The target is a DNA-binding protein from Pseudomonadaceae.

Target sequence: MSITERALRLISQSNLSELTRAGDTDYNRWVSIKRGRARVGADEVEILGKVYPHYRWWLSTGEVLPEVGQTSPDHDQANPAG

Starting minibinder: MSEVDEDLAGLSPAALEGLRRYAYSAYGIPPDAADPEEAVRALWERLSPDWRRFMLRSVRKVRRLLRRAARRARR

This is the structural model for those sequences.
């Protein structure tokens, strides 16, 4: 799974207006990324890490580190605390 | 050998590959076939201070855990 696919996974579960506000960015850029017309860049990864601080490792590497509290959406959905 | 190289030595090959792809995709840092870790070192320098601190703390904690487990497994 590429970083683009991981970023799109997080974008798909996010409110695009909230992403726009978190990064002071343009709503239509997030729409373009979600539809595959723009690439995920460094700015978007930084914004996603602000919104999801516990997914930063997975977003950047593709792996989880539960030992340090770094998980993924799938890992969290498998746990009942939710 | 730098301190970053020692910290990176504890990472899985999959994690290192992910970081190289991240460096290329997000920051345009070219891969170096002669020194594959060079792109990851350059990524470390490009990260925001908050993200870099997060990454270093995480890598060092995993390295500590791996060293502890390896010591218990050796005779």
């Amino acid at each position: 799974m590429s970083i683009t696919e991981r970023a799109l996974r997080l974008i798909s579960q996010s409110n695009l207006s909230e992403l726009t506000r978190a990064g002071d960015t343009d709503y239509n850029r997030w729409v373009s990324i979600k539809r595959g017309r723009a690439r995920v860049g460094a700015d978007e990864v930084e914004i996603l890490g602000k919104v999801y601080p516990h997914y930063r490792w997975w977003l950047s590497t593709g792996e989880v580190l539960p030992e340090v509290g770094q998980t993924s959406p799938d890992h969290d959905q498998a746990n009942p605390a939710g | 050998m730098s301190e970053v190289d020692e910290d990176l030595a504890g990472l899985s090959p999959a994690a290192l590959e992910g970081l190289r792809r991240y460096a290329y995709s997000a920051y345009g840092i070219p891969p170096d076939a002669a020194d594959p870790e060079e792109a990851v070192r350059a990524l470390w320098e490009r990260l925001s201070p908050d993200w870099r601190r997060f990454m270093l703390r995480s890598v060092r904690k995993v390295r500590r855990l791996l060293r502890r487990a390896a010591r218990r497994a050796r005779r």

All structures and binding effects here, however plausible, are computed predictions rather than measurements.

## Step 1: Ser25 to Glu

Binder Ser25, in helix 2, only grazes target Ile3 and Val40. On a quick pass, the swap seems to help predicted binding. Glu25 rests against Ile3 and hydrogen-bonds to the backbone of target Ile3 and Thr4. The longer, acidic side chain probably suits the exposed amides at the start of this target helix. This variant becomes the current lead.

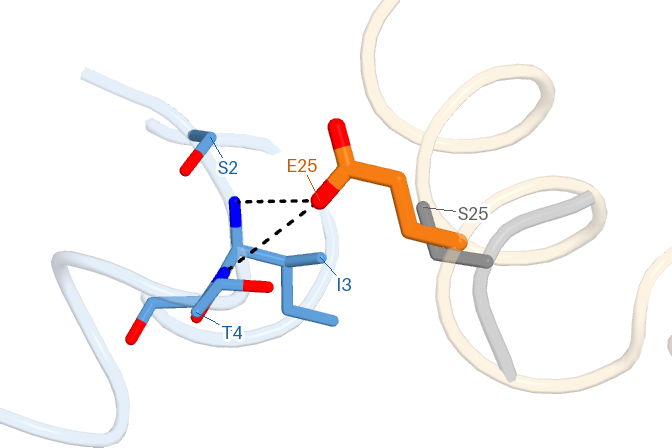
Ser25 to Glu, with the old side chain gray, the new one orange, and target Ser2, Ile3 and Thr4 blue. The close-ups each come from a single predicted structure, whose polar contacts are dashed; the text goes by what most predictions agree on, which may be fewer bonds.

## Step 2: Met55 to Leu

Binder Met55, in helix 4, touches target Trp57 and Ser60. With leucine in place, the binder is predicted to bind as before. Leu55 retains only the Trp57 contact, which may be the one that matters. The lead keeps methionine.

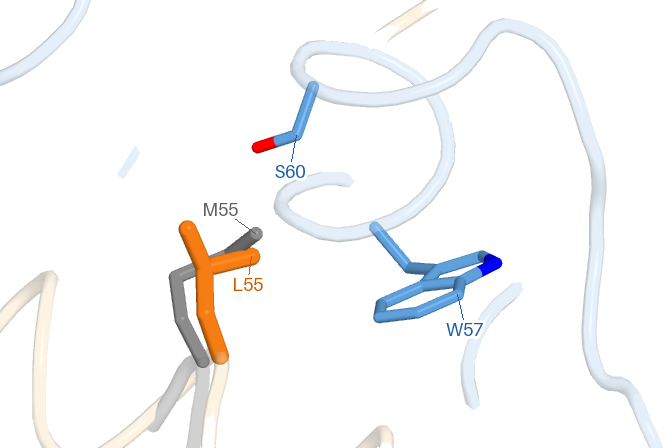
Met55 to Leu, beside target Trp57 and Ser60.

## Step 3: Asp7 to Phe

Binder Asp7, in helix 1, has no lasting contact with the target. Built into the current lead, the swap tightens modelled binding. Phe7 reaches target Trp57, plausibly helping to bury its ring. Binder Ala15 also meets target Thr61, while binder Met55 leaves target Ser60. The swap is kept.

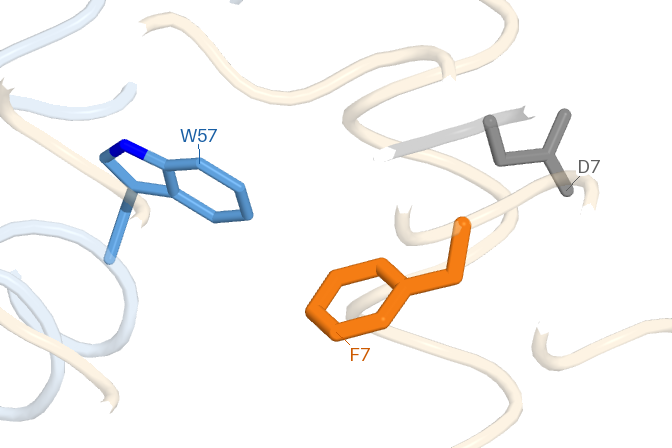
Asp7 to Phe, with target Trp57.

## Step 4: Leu11 to Ala

Leu11, in a binder loop, lies against target Trp57. The alanine variant is no different from the current lead in predicted binding. The contact disappears, so the other residues around Trp57 may be enough. Leucine stays.

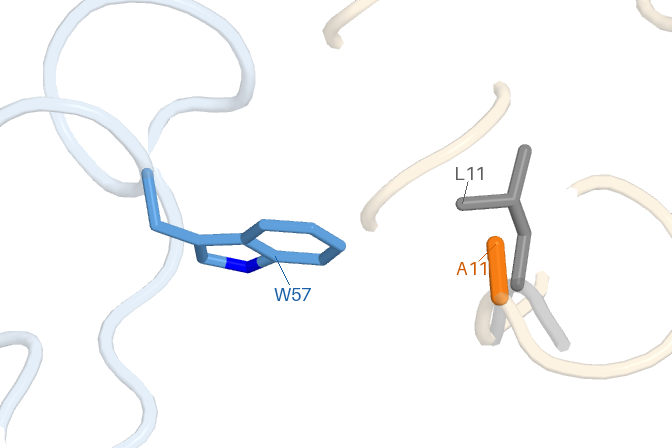
Leu11 to Ala, with target Trp57.

## Step 5: Ala15 to Trp, Val59 to Tyr

Binder Ala15 (helix 2) touches target Thr61, and binder Val59 (helix 4) touches target Trp57. At first look, the pair seems to hurt computed binding. Trp15 contacts target Trp57, Glu63 and Leu65, while Tyr59 only skims Trp57. Binder Leu11 and Ala14 lose target Trp57 and Glu63, respectively. The large rings may crowd this patch, though neither can be blamed alone. Both are dropped.

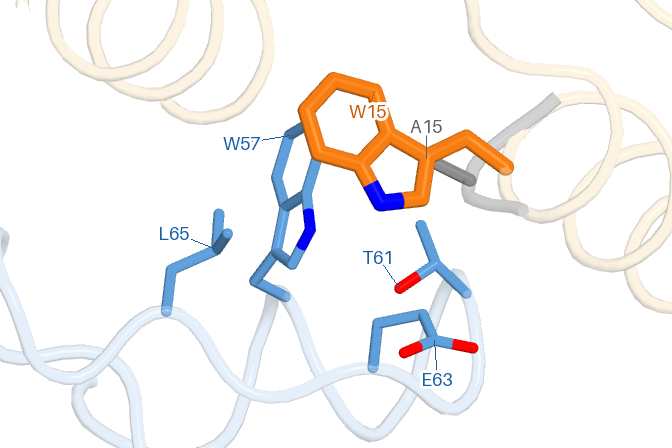
Ala15 to Trp, with target Trp57, Thr61, Glu63 and Leu65.

## Step 6: Trp51 to Lys

Binder Trp51, in helix 4, nestles among target Val45, Glu46, Gly49 and Arg56. Once lysine replaces it, the binder is predicted to bind far more loosely. The variant cannot be placed reliably on the target. A thin, charged chain probably cannot fill the ring's space, and Arg56 may repel it. Tryptophan stays.

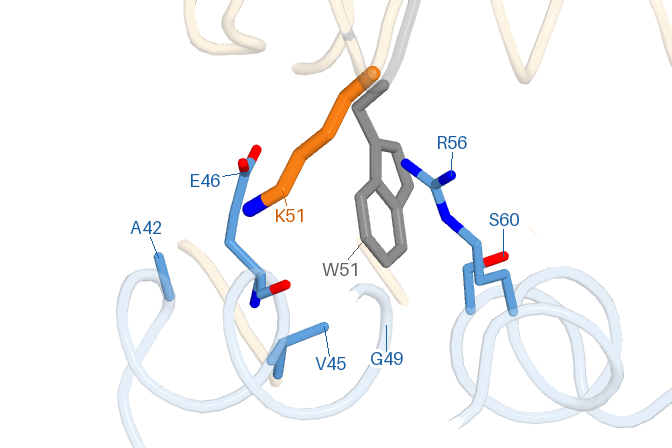
Trp51 to Lys, laid onto the earlier pose near target Val45, Glu46, Gly49 and Arg56.

## Step 7: Leu19 to Met

Binder Leu19, in helix 2, sits against target Ser60 and Thr61. Introduced into the current lead, methionine tightens predicted binding. It touches the same residues, and binder Trp51 gains a hydrogen bond to Ser60. The flexible, unbranched chain may let its surroundings settle better. Met19 is carried forward.

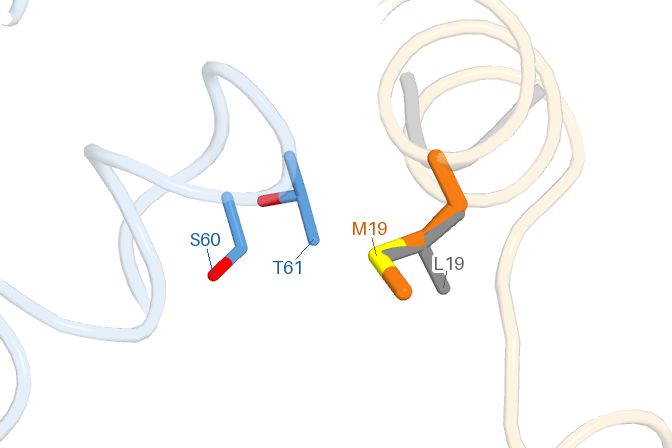
Leu19 to Met, beside target Ser60 and Thr61.

## Step 8: Tyr22 to Trp

Binder Tyr22, in helix 2, contacts target Ile3, Val45 and Ser60. The tryptophan variant is modelled as a much weaker binder than the current lead. Trp22 keeps those partners, but binder Met19 loses Ser60 as binder Met55 gains it. The bigger ring may disturb a snug fit, although these shifts hardly explain so large a drop. Tyrosine stays.

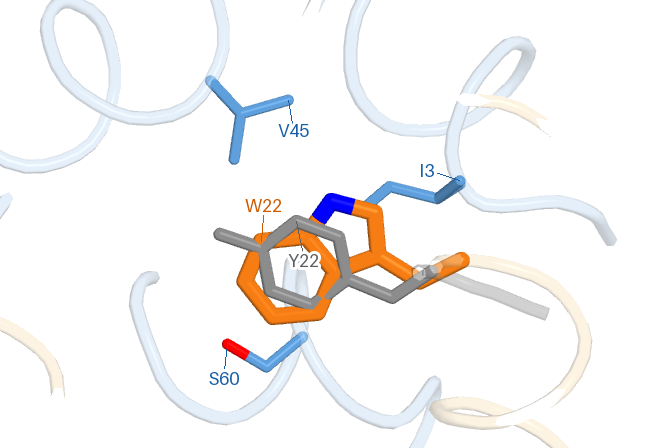
Tyr22 to Trp, with target Ile3, Val45 and Ser60.

## Step 9: Met55 to Leu

Binder Met55 now touches only target Trp57. A fresh pass on this swap suggests it helps predicted binding. Leu55 has the same partner, so the contacts do not explain the gain. The swap is neutral in step 2, before Phe7 and Met19 arrive, which suggests that leucine's fit depends on its surroundings. It joins the lead.

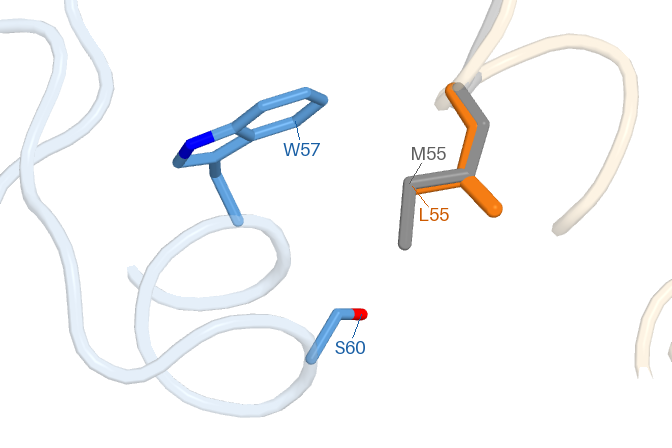
Met55 to Leu, with target Trp57 and Ser60.

## Step 10: Met19 to Leu

Binder Met19 lies against target Ser60 and Thr61. With leucine restored, the binder is expected to bind more loosely. Its partners are unchanged, but the result agrees with step 7 and hints at a finer preference of shape. Methionine stays.

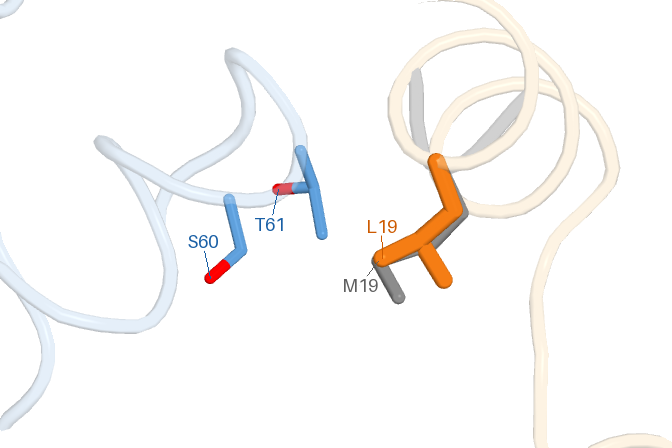
Met19 to Leu, beside target Ser60 and Thr61.

## Step 11: Asp50 to Gly

Binder Asp50, in helix 4, forms a salt bridge with target Arg56. Placed in the current lead, glycine loosens computed binding. Gly50 makes no lasting contact. The cost could come from the lost charge pair or from a floppier helix. The swap is dropped.

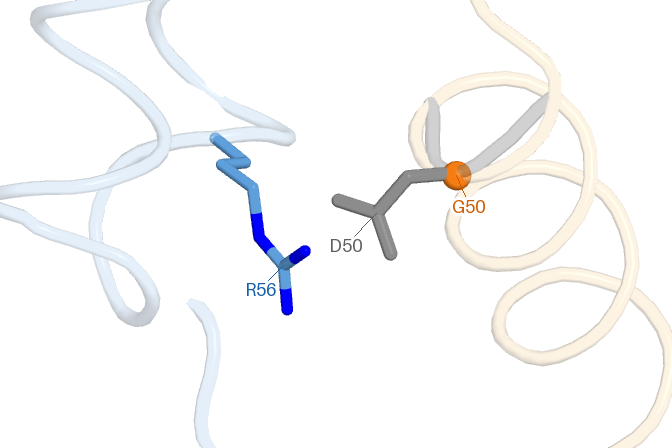
Asp50 to Gly, with target Arg56.

## Step 12: Leu65 to Val

Binder Leu65, in helix 4, leans on target Glu67. The valine variant matches the current lead in predicted binding. Val65 keeps the contact, so a smaller nonpolar group apparently suffices. The lead is unchanged.

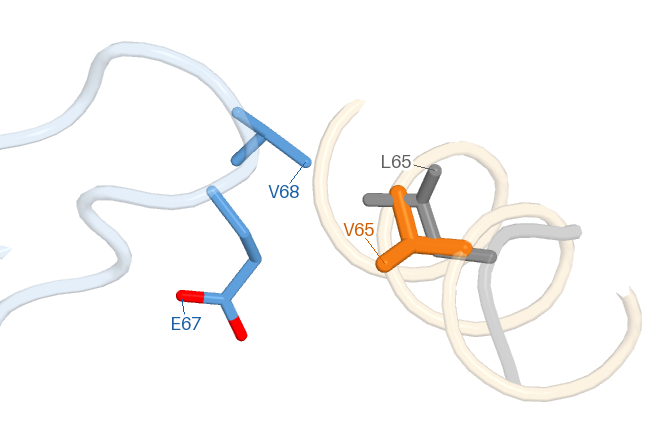
Binder Leu65 to Val, near target Glu67 and Val68.

## Step 13: Phe7 to Trp

Binder Phe7 rests on target Trp57. On a quick pass, the swap seems to hurt predicted binding badly. Trp7 fails to hold that contact, perhaps because its larger ring cannot fit where phenylalanine does. Phe7 stays.

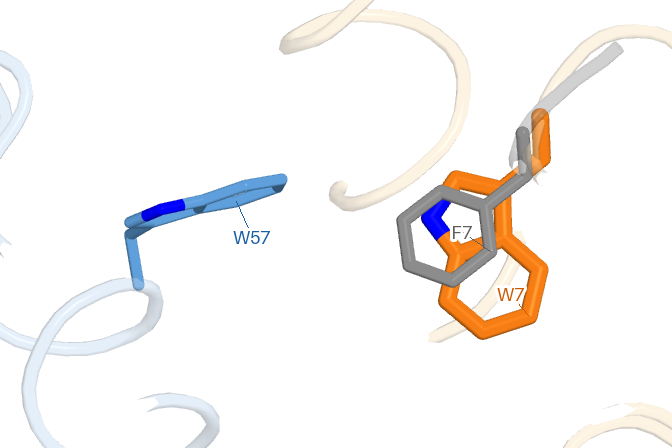
Phe7 to Trp, with target Trp57.

## Step 14: Ala26 to Val, Phe54 to Ser

Binder Ala26 (helix 2) touches target Ala42, and binder Phe54 (helix 4) covers target Arg56, Trp57 and Gln70. Once both swaps are in, the binder is predicted to bind more tightly. Val26 adds target Ile3, while Ser54 merely brushes target Pro53, Arg56 and Gln70.

Elsewhere, binder Ser12 hydrogen-bonds to target Glu63 as binder Ala14 leaves it, binder Trp51 reaches target Leu59, and binder Asp50 loses its salt bridge. Fuller packing at position 26 or room to settle at 54 could be responsible, but the effects cannot be separated. Both swaps are kept.

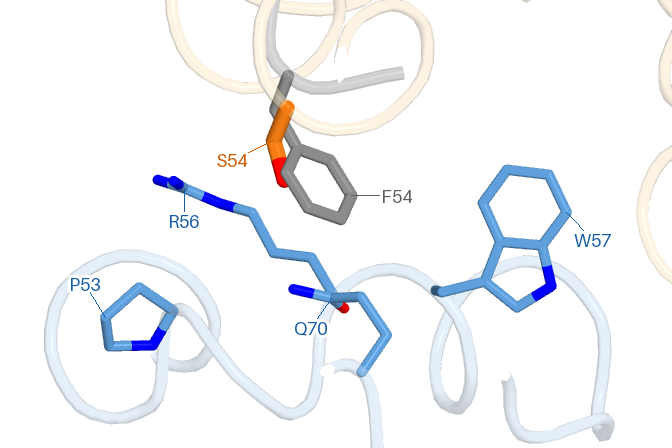
Phe54 to Ser, with target Pro53, Arg56, Trp57 and Gln70.

## Step 15: Ser48 to Tyr, Lys61 to Val

Ser48, in a binder loop, hydrogen-bonds to target Glu46 through both backbone and side chain. Binder Lys61 (helix 4) touches target Val68. Engineered into the current lead, the pair sharply loosens modelled binding. No dependable complex emerges. Disrupted bonding to Glu46 is a plausible cause, though Val61 may contribute. Neither is kept.

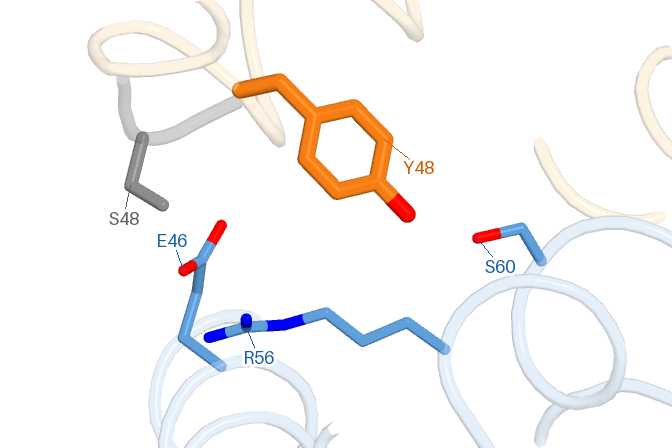
Ser48 to Tyr, laid onto the earlier pose near target Glu46, Arg56 and Ser60.

## Step 16: Ala14 to Ile, Val26 to Gln

In binder helix 2, Ala14 grazes target Thr61 and Glu63, and Val26 contacts target Ile3 and Ala42. The double variant is predicted to bind about as well as the current lead. Ile14 settles against Glu63. Gln26 keeps valine's partners, adds target Gly41 and hydrogen-bonds to the Ala42 backbone. Binder Glu25, however, loses its hydrogen bonds to target Thr4, so gains and losses may cancel. The lead is unchanged.

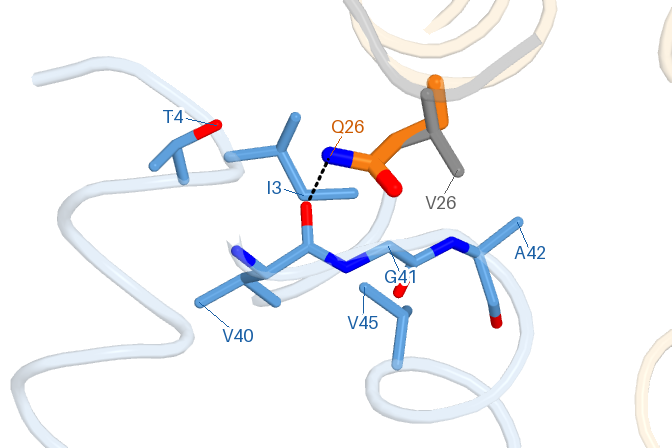
Val26 to Gln, near target Ile3, Thr4, Gly41 and Ala42.

## Step 17: Val59 to Pro

Binder Val59, within helix 4, touches target Trp57. The proline variant is computed to be a far weaker binder than the current lead. Pro59 keeps the contact, and binder Glu25 gains a hydrogen bond to target Ser2, so contacts do not explain the loss. Proline probably distorts the helix. Valine stays.

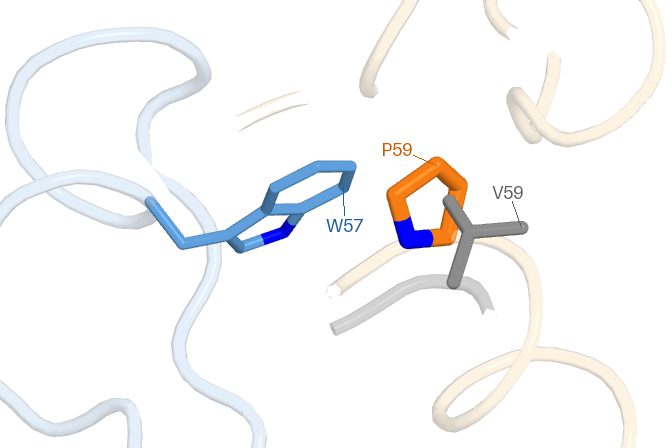
Val59 to Pro, with target Trp57.

## The overall best

The lead from step 14 ranks best, far above the start in predicted binding. It carries Asp7 to Phe, Leu19 to Met, Ser25 to Glu, Ala26 to Val, Phe54 to Ser and Met55 to Leu.

Final sequence: MSEVDEFLAGLSPAALEGMRRYAYEVYGIPPDAADPEEAVRALWERLSPDWRRSLLRSVRKVRRLLRRAARRARR

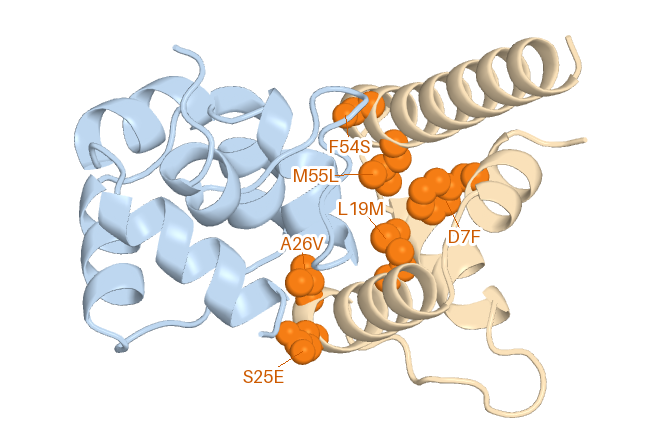
The final complex, with the target pale blue, the binder pale orange and the changed side chains as orange spheres.

## What this target wants

The predictions favor a closely fitted, mostly nonpolar surface around target Trp57, using binder Phe7, Leu55 and Val59. They also favor binder Trp51 against the target's Val45 to Arg56 patch, binder Tyr22 beside target Ile3 and Val45, and flexible binder Met19 over target Ser60 and Thr61.

Among polar contacts, they favor binder Glu25 near target Thr4 and probably binder Ser48 at target Glu46. On the binder, Asp50 is preferred to glycine, although the best design lacks its salt bridge. Val26 and Ser54 are supported only as a pair, while positions 11 and 65 tolerate smaller nonpolar residues.

The binder changes predicted to be worth avoiding are tryptophan at 7 or 22, lysine at 51 and proline at 59, along with the pairs Trp15 with Tyr59 and Tyr48 with Val61.